Designing a nanobody against a four helix bundle protein

The target was a four helix bundle protein from Bacteroidota.

Target sequence: MWPLYLADTKNFFIIARGSVTETMEHLSAAYDEKYIDENELNAGDAKCELVFKLVNGYINYLEKSKAQSK

Starting nanobody, numbered sequentially along the chain: DVQLVESGGGLVHPGGSLRLSCAASGRTSSIAAMGWFRQAPGKDREFVAAILWVIGFTYYADSVQGRFTISRDNDKNSVYLQMNSLKPEDTAVYYCAAFTVELGDYGDRASIYWGRGTQVTVSS

Predicted structure:
């Protein structure tokens, strides 16, 4: 049986992924409204893209682990 | 591999506070998130709180929301759990966890590393 604390861990990463996406949207809006410049936008987007990949990697790992359990 | 050392547990009266610390060492560059779990006698291990390493997003179990605060110090590869308004039902062994992932051409490699745990006892 898949342990509940891993299900909670997966839920954390899923919610975190949504937070990363929201951050990217806020960066875009801040740039459009001139609160940040293009260099600041690009740096923030690069951080968010890396985090998004890491979070997705962990979600995929947990989903694969769950599928292999009986 | 990642090694985790917890500290800060102890005995406290209801309503009291404790601050747990967890220091990570070893291959810490692959840490995506760190968190705290707990296990009371006769119960399953349960999620308490976690923090996403790069952007600092935090998430808490409903039972501790508003009473516990997770924080990090990236320079020390450390995570902390400030526990306020402690209740007898918070009594448990608290475990630090590090969630690691390495992205690769043949698929992602992920693992969970656990500390040894630190006892928190809330009793009159």

All structures and outcomes here were computed, not measured, with each predicted complex judged at its binding interface.

We began with F57L/S111R. The binder's Phe57, in CDR2, lay against target Phe12, Ile15, Ala16 and Ser19, while Ser111, in CDR3, made a backbone hydrogen bond to target Tyr58. The pair was predicted to weaken binding greatly, and no reliable pose emerged. Leucine may have covered too little of that patch, or arginine may have crowded the loop.

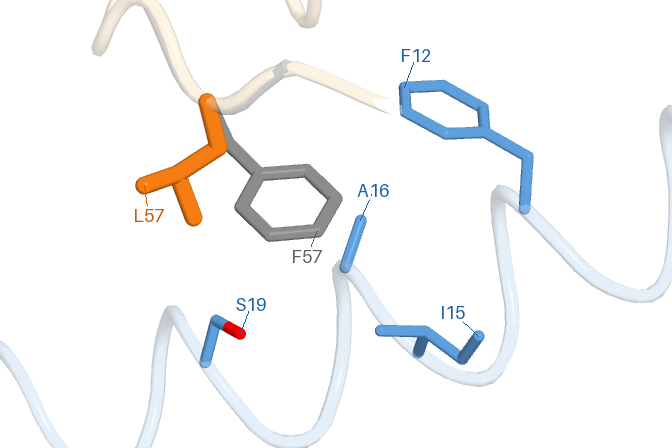
F57L beside target Phe12, Ile15, Ala16 and Ser19, with the old side chain gray, the new one orange and target residues blue. Dashes in these pictures mark polar contacts in a single prediction; some don't hold up in repeat predictions, and the text doesn't count them.

Next came A33L/I112V. Ala33, in CDR1, sat against target Phe12 and Phe13, and Ile112, in CDR3, only grazed target Leu6 and Tyr58. This was a far poorer predicted binder, with no trustworthy placement. Perhaps the two target rings left too little room for leucine.

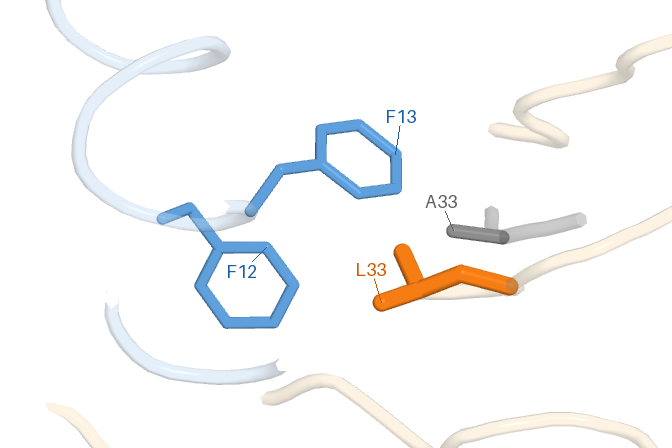
A33L beside target Phe12 and Phe13.

F57D/Y59L changed Phe57 again, along with Tyr59, which hydrogen-bonded to target Asn11 and rested on Phe12 and Ile15. It underperformed badly in silico and could not be placed with confidence. Aspartate would put a charge on a largely nonpolar patch, and leucine lacks tyrosine's hydroxyl, so either could have hurt.

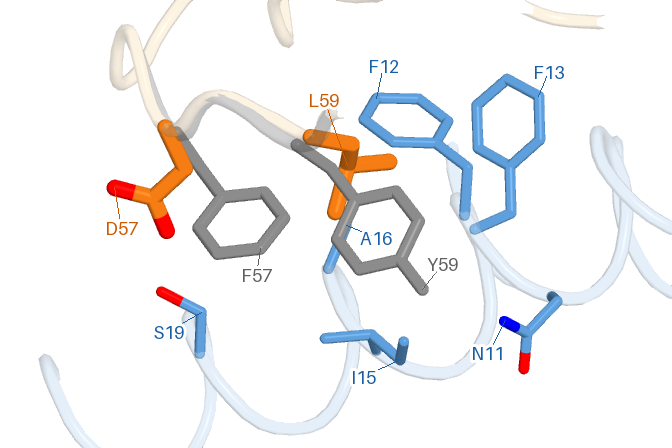
F57D/Y59L overlaid on the earlier pose, with target Asn11, Phe12, Phe13, Ile15, Ala16 and Ser19.

In I55L/V101N, the outgoing CDR2 isoleucine touched target Val20, and the CDR3 valine touched target Leu54 and Gly57. The step was predicted to improve binding and became the current lead. Leu55 reached target Val51 as well as Val20, and Asn101 both packed against target Leu54 and hydrogen-bonded to its backbone. Either the wider nonpolar contact or the new polar anchor could explain the gain.

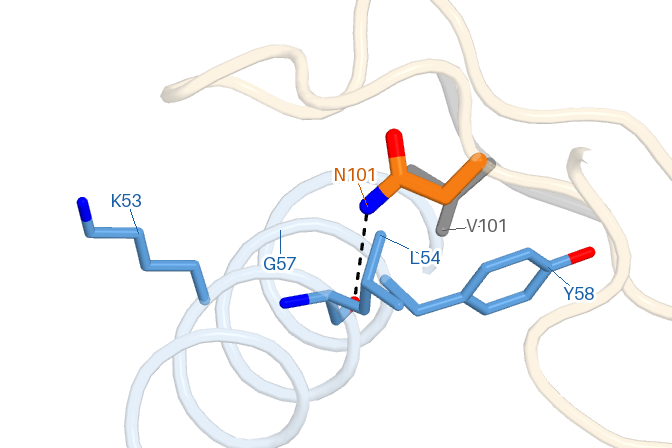
V101N beside target Lys53, Leu54, Gly57 and Tyr58.

From there we tried L55V/D108W. Leu55 lay on target Val20 and Val51, and Asp108, in CDR3, formed a salt bridge with target Lys64. The swaps were predicted to destabilize the complex severely, leaving its pose uncertain. Valine has a shorter reach, while tryptophan adds bulk and cannot keep a salt bridge.

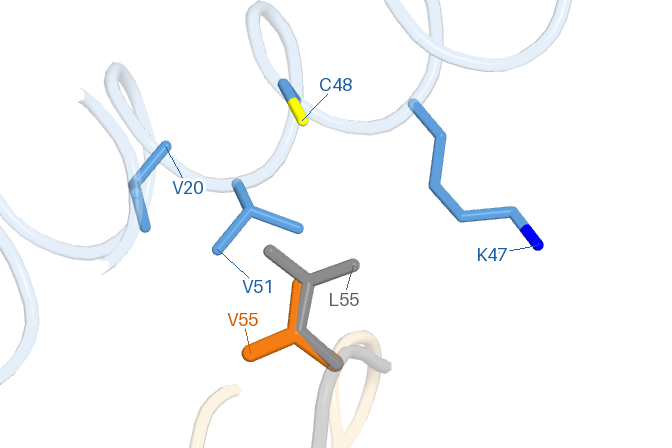
L55V overlaid on the earlier pose, with target Val20, Lys47, Cys48 and Val51.

A32F/A110P/I112E involved two loops. Ala32, in CDR1, brushed target Leu54. In CDR3, Ala110 rested on target Tyr58 and Tyr61, and Ile112 skimmed those rings and Leu6. The trio outperformed the current lead in silico and replaced it. Phe32 spread across target Phe13, Leu54, Val55 and Tyr58, Pro110 stayed against both tyrosines, and Glu112 hydrogen-bonded to both. Filling a hydrophobic hollow and pairing the tyrosine hydroxyls plausibly helped, though their shares could not be separated.

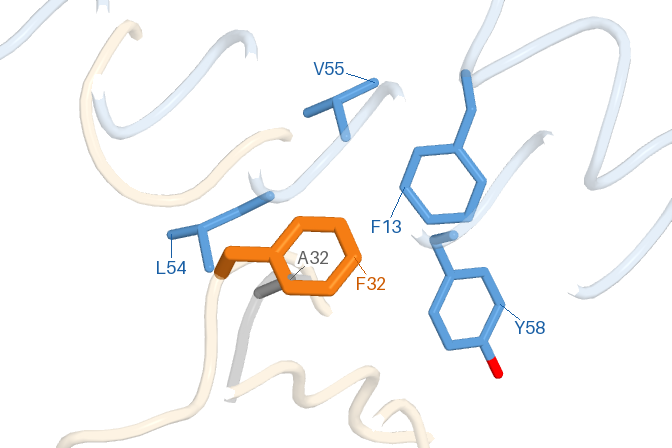
A32F beside target Phe13, Leu54, Val55 and Tyr58.

Then came F57Y/F99S. In the current lead, Phe57 touched target Ser19, and Phe99, in CDR3, nestled against target Thr9, Phe13 and Tyr58. The predicted binding was greatly impaired, with no dependable pose. Serine probably left a gap among the aromatic rings, though the added hydroxyl at 57 may also have mattered.

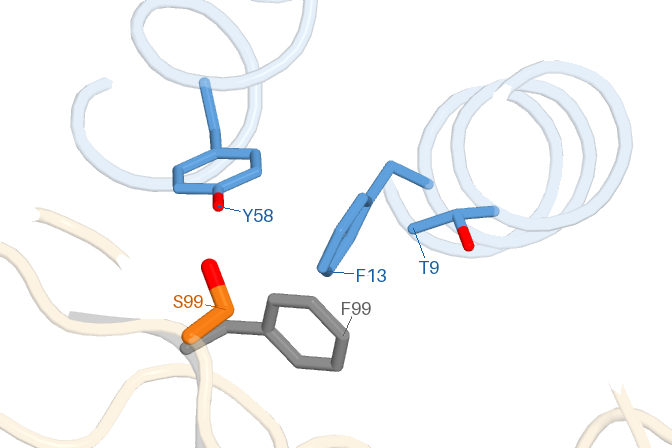
F99S overlaid on the earlier pose, with target Thr9, Phe13 and Tyr58.

F99D/N101F replaced that same ring along with Asn101, the hydrogen-bond partner of the target's Leu54 backbone. It was a much poorer predicted binder and found no convincing position. Burying aspartate among aromatic rings would be costly, and phenylalanine could not supply asparagine's bond.

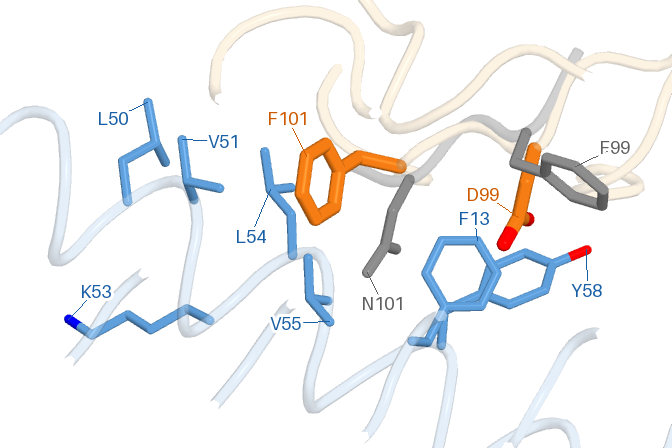
F99D/N101F overlaid on the earlier pose, with target Phe13, Leu50, Val51, Lys53, Leu54, Val55 and Tyr58.

F99Y/L103D paired another swap of Phe99 with one at Leu103, which leaned from CDR3 onto target Lys53 and Leu54. It was predicted to weaken binding. Tyr99 kept the old ring's partners, but Asp103 made no lasting contact, and the binder's Tyr106 moved onto target Leu50, Lys53 and Leu54. Hydrogen bonds from Asn101 to target Leu54 and from Glu112 to target Tyr61 disappeared, suggesting that the loop had shifted, perhaps for lack of its leucine.

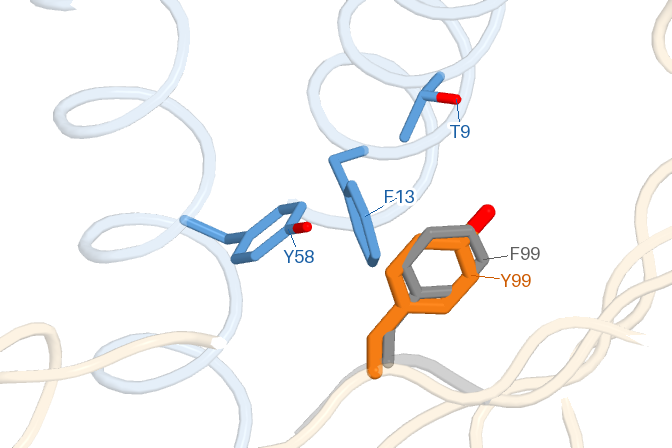
F99Y beside target Thr9, Phe13 and Tyr58.

With F32L/P110D, we changed the ring lying on target Phe13, Leu54, Val55 and Tyr58, and the proline lying on target Tyr58 and Tyr61. The complex was predicted to be strongly destabilized, and its arrangement was unresolved. Leucine may have underfilled the hollow, and aspartate was probably a poor match for the tyrosine faces.

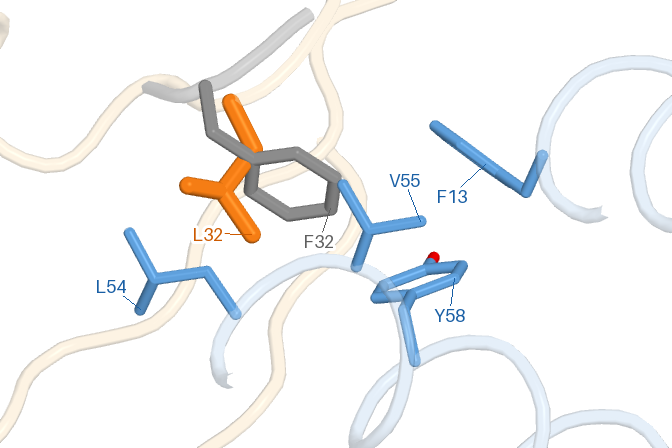
F32L overlaid on the earlier pose, with target Phe13, Leu54, Val55 and Tyr58.

Y59H/P110F exchanged that proline and Tyr59, which at this point rested on target Phe12 and Ile15. Predicted binding was essentially unchanged, so the current lead stayed. His59 kept both contacts, and Phe110 added target Leu54 and Gly57 to the two tyrosines. Losses elsewhere, including Asn101's hydrogen bond, may have offset that extra coverage.

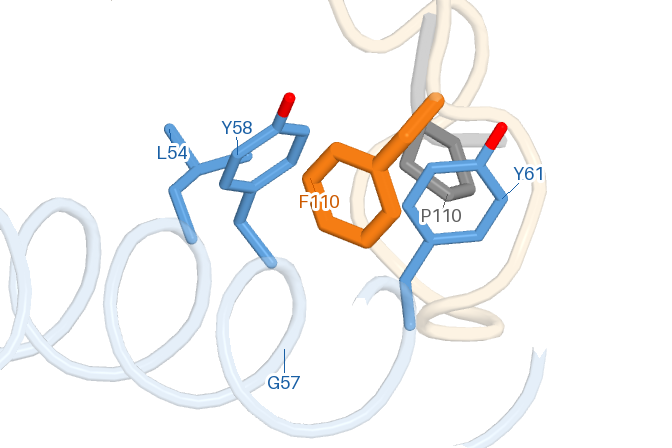
P110F beside target Leu54, Gly57, Tyr58 and Tyr61.

The next step was L55I/Y106D. Leu55 now touched only target Val20, and Tyr106, in CDR3, had no persistent partner. This was predicted to strengthen binding greatly and became the current lead. Ile55 met target Ser19, Val20 and Thr23, while the binder's Leu52 gained target Val55 and its Leu103 gained target Leu50. Asp106 made no steady contact. Since isoleucine had been at 55 originally, its fit may have depended on the intervening swaps, or Asp106 may have helped indirectly.

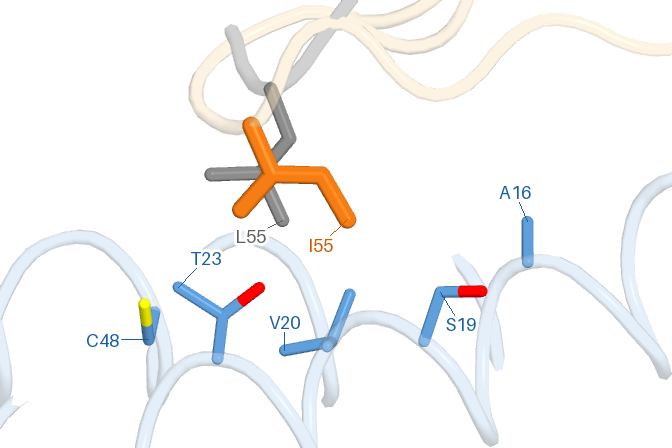
L55I beside target Ala16, Ser19, Val20, Thr23 and Cys48.

We then tried A50S/D108Y. Ala50, in CDR2, sat on target Phe12, and Asp108 now only skirted target Lys53 and Gly57. The variant underperformed by a wide margin in silico. Ser50 still met Phe12, and Tyr108 settled on target Lys53 and Leu54, but CDR2's contacts shifted, with Leu52 losing target Val51 and Val55. A hydroxyl against Phe12 or extra bulk at 108 may have disturbed the fit.

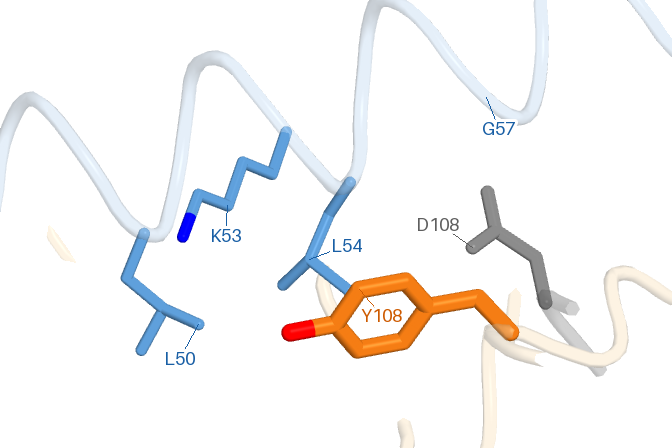
D108Y beside target Leu50, Lys53, Leu54 and Gly57.

I51V/E102D shortened two side chains: Ile51, in CDR2, which grazed target Phe12, and Glu102, in CDR3, which grazed target Leu54. It was predicted to impair binding. Val51 still brushed Phe12, Asp102 had no stable partner, and the binder's Leu103 lost target Leu50. These small contact changes did not clearly explain the decline.

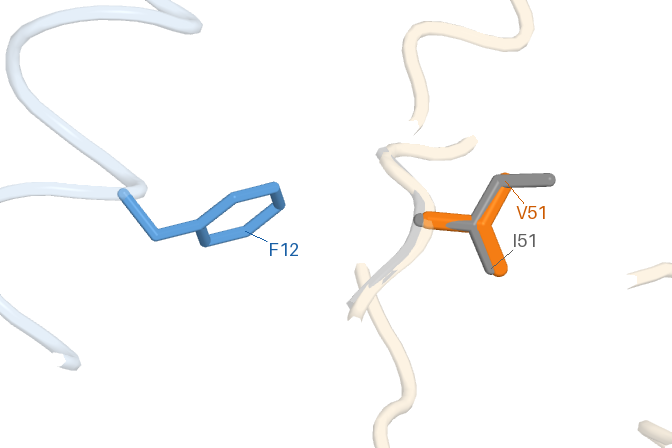
I51V beside target Phe12.

V54I/E102Q/E112W altered the binder's Val54, which lay on target Lys47 and Val51, along with Glu102 near target Leu54 and Glu112, bonded to target Tyr58 and Tyr61. The result was a far poorer predicted binder. Ile54 kept only Val51, Gln102 made no lasting contact, and Trp112 turned to target Tyr5 and Thr9, hydrogen-bonding to the latter. The binder's Arg45 lost target Tyr5, and its Ala33 lost target Phe13. Tryptophan may have displaced useful packing while giving up the tyrosine bonds.

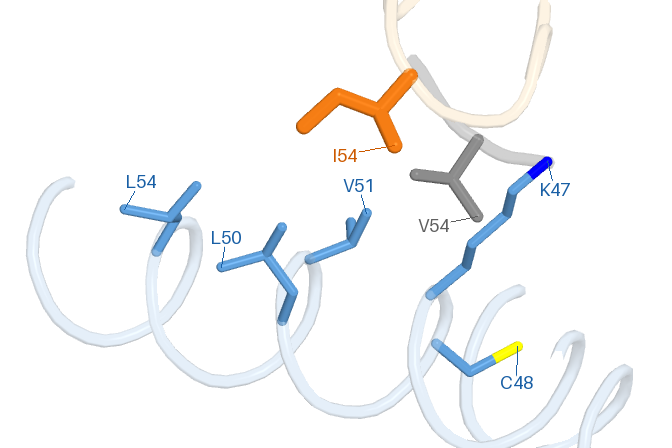
V54I beside target Lys47, Cys48, Leu50, Val51 and Leu54.

In A33S/R109K, the outgoing alanine touched target Phe13, and the CDR3 arginine had no regular partner. Predicted binding stayed about level, and the current lead was kept. Ser33 held Phe13 and Lys109 remained unengaged, though Leu103 lost target Leu50. Serine was apparently small enough for this spot.

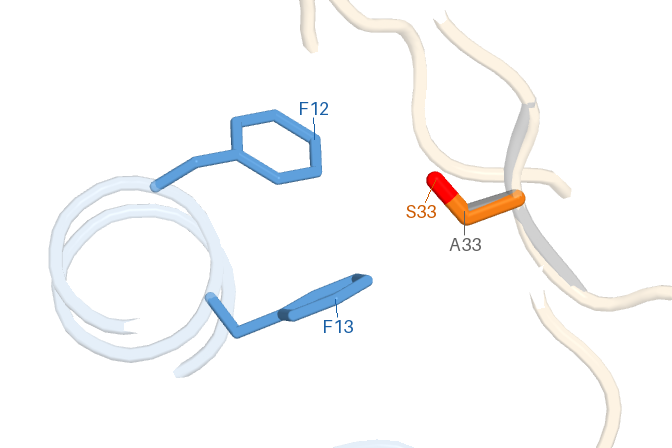
A33S beside target Phe12 and Phe13.

The best design was therefore the one reached with L55I/Y106D. It differed from the start by A32F/V101N/Y106D/A110P/I112E and was a far better predicted binder, with a confidently modelled interface.

Final sequence: DVQLVESGGGLVHPGGSLRLSCAASGRTSSIFAMGWFRQAPGKDREFVAAILWVIGFTYYADSVQGRFTISRDNDKNSVYLQMNSLKPEDTAVYYCAAFTNELGDDGDRPSEYWGRGTQVTVSS

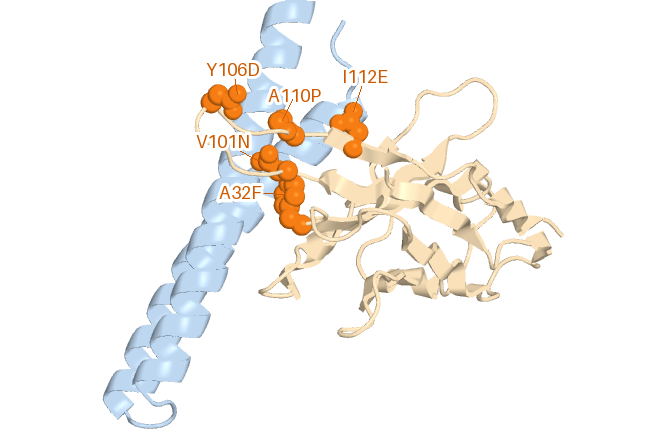
The whole final complex, with the target pale blue, the binder pale orange and side chains that differ from the start as orange spheres.

So what did this target want? The predictions favored broad nonpolar coverage of its helices. That meant binder phenylalanines at 32 and 99 around target Phe13 and Tyr58, and rings at 57 and 59 over target Phe12 and Ile15, with small residues at 33 and 50. Aliphatic side chains at binder positions 52, 54, 55 and 103 covered target Val20, Leu50, Val51, Leu54 and Val55, while framework Phe37, Arg45 and Trp114 held target Tyr5, and Phe47 met target Asp8 and Phe12. Proline or phenylalanine at 110 suited target Tyr58 and Tyr61. The favored polar anchors were Tyr59 to target Asn11, Asn101 to the target's Leu54 backbone, and Glu112 to those two tyrosines.

The predictions disfavored designs with aspartate at the packing positions 57, 99, 103 or 110, smaller side chains at 32, 55, 57 or 99, or added bulk at 33, 101, 108 or 112. Because every step combined swaps, these preferences remained inferences about each position.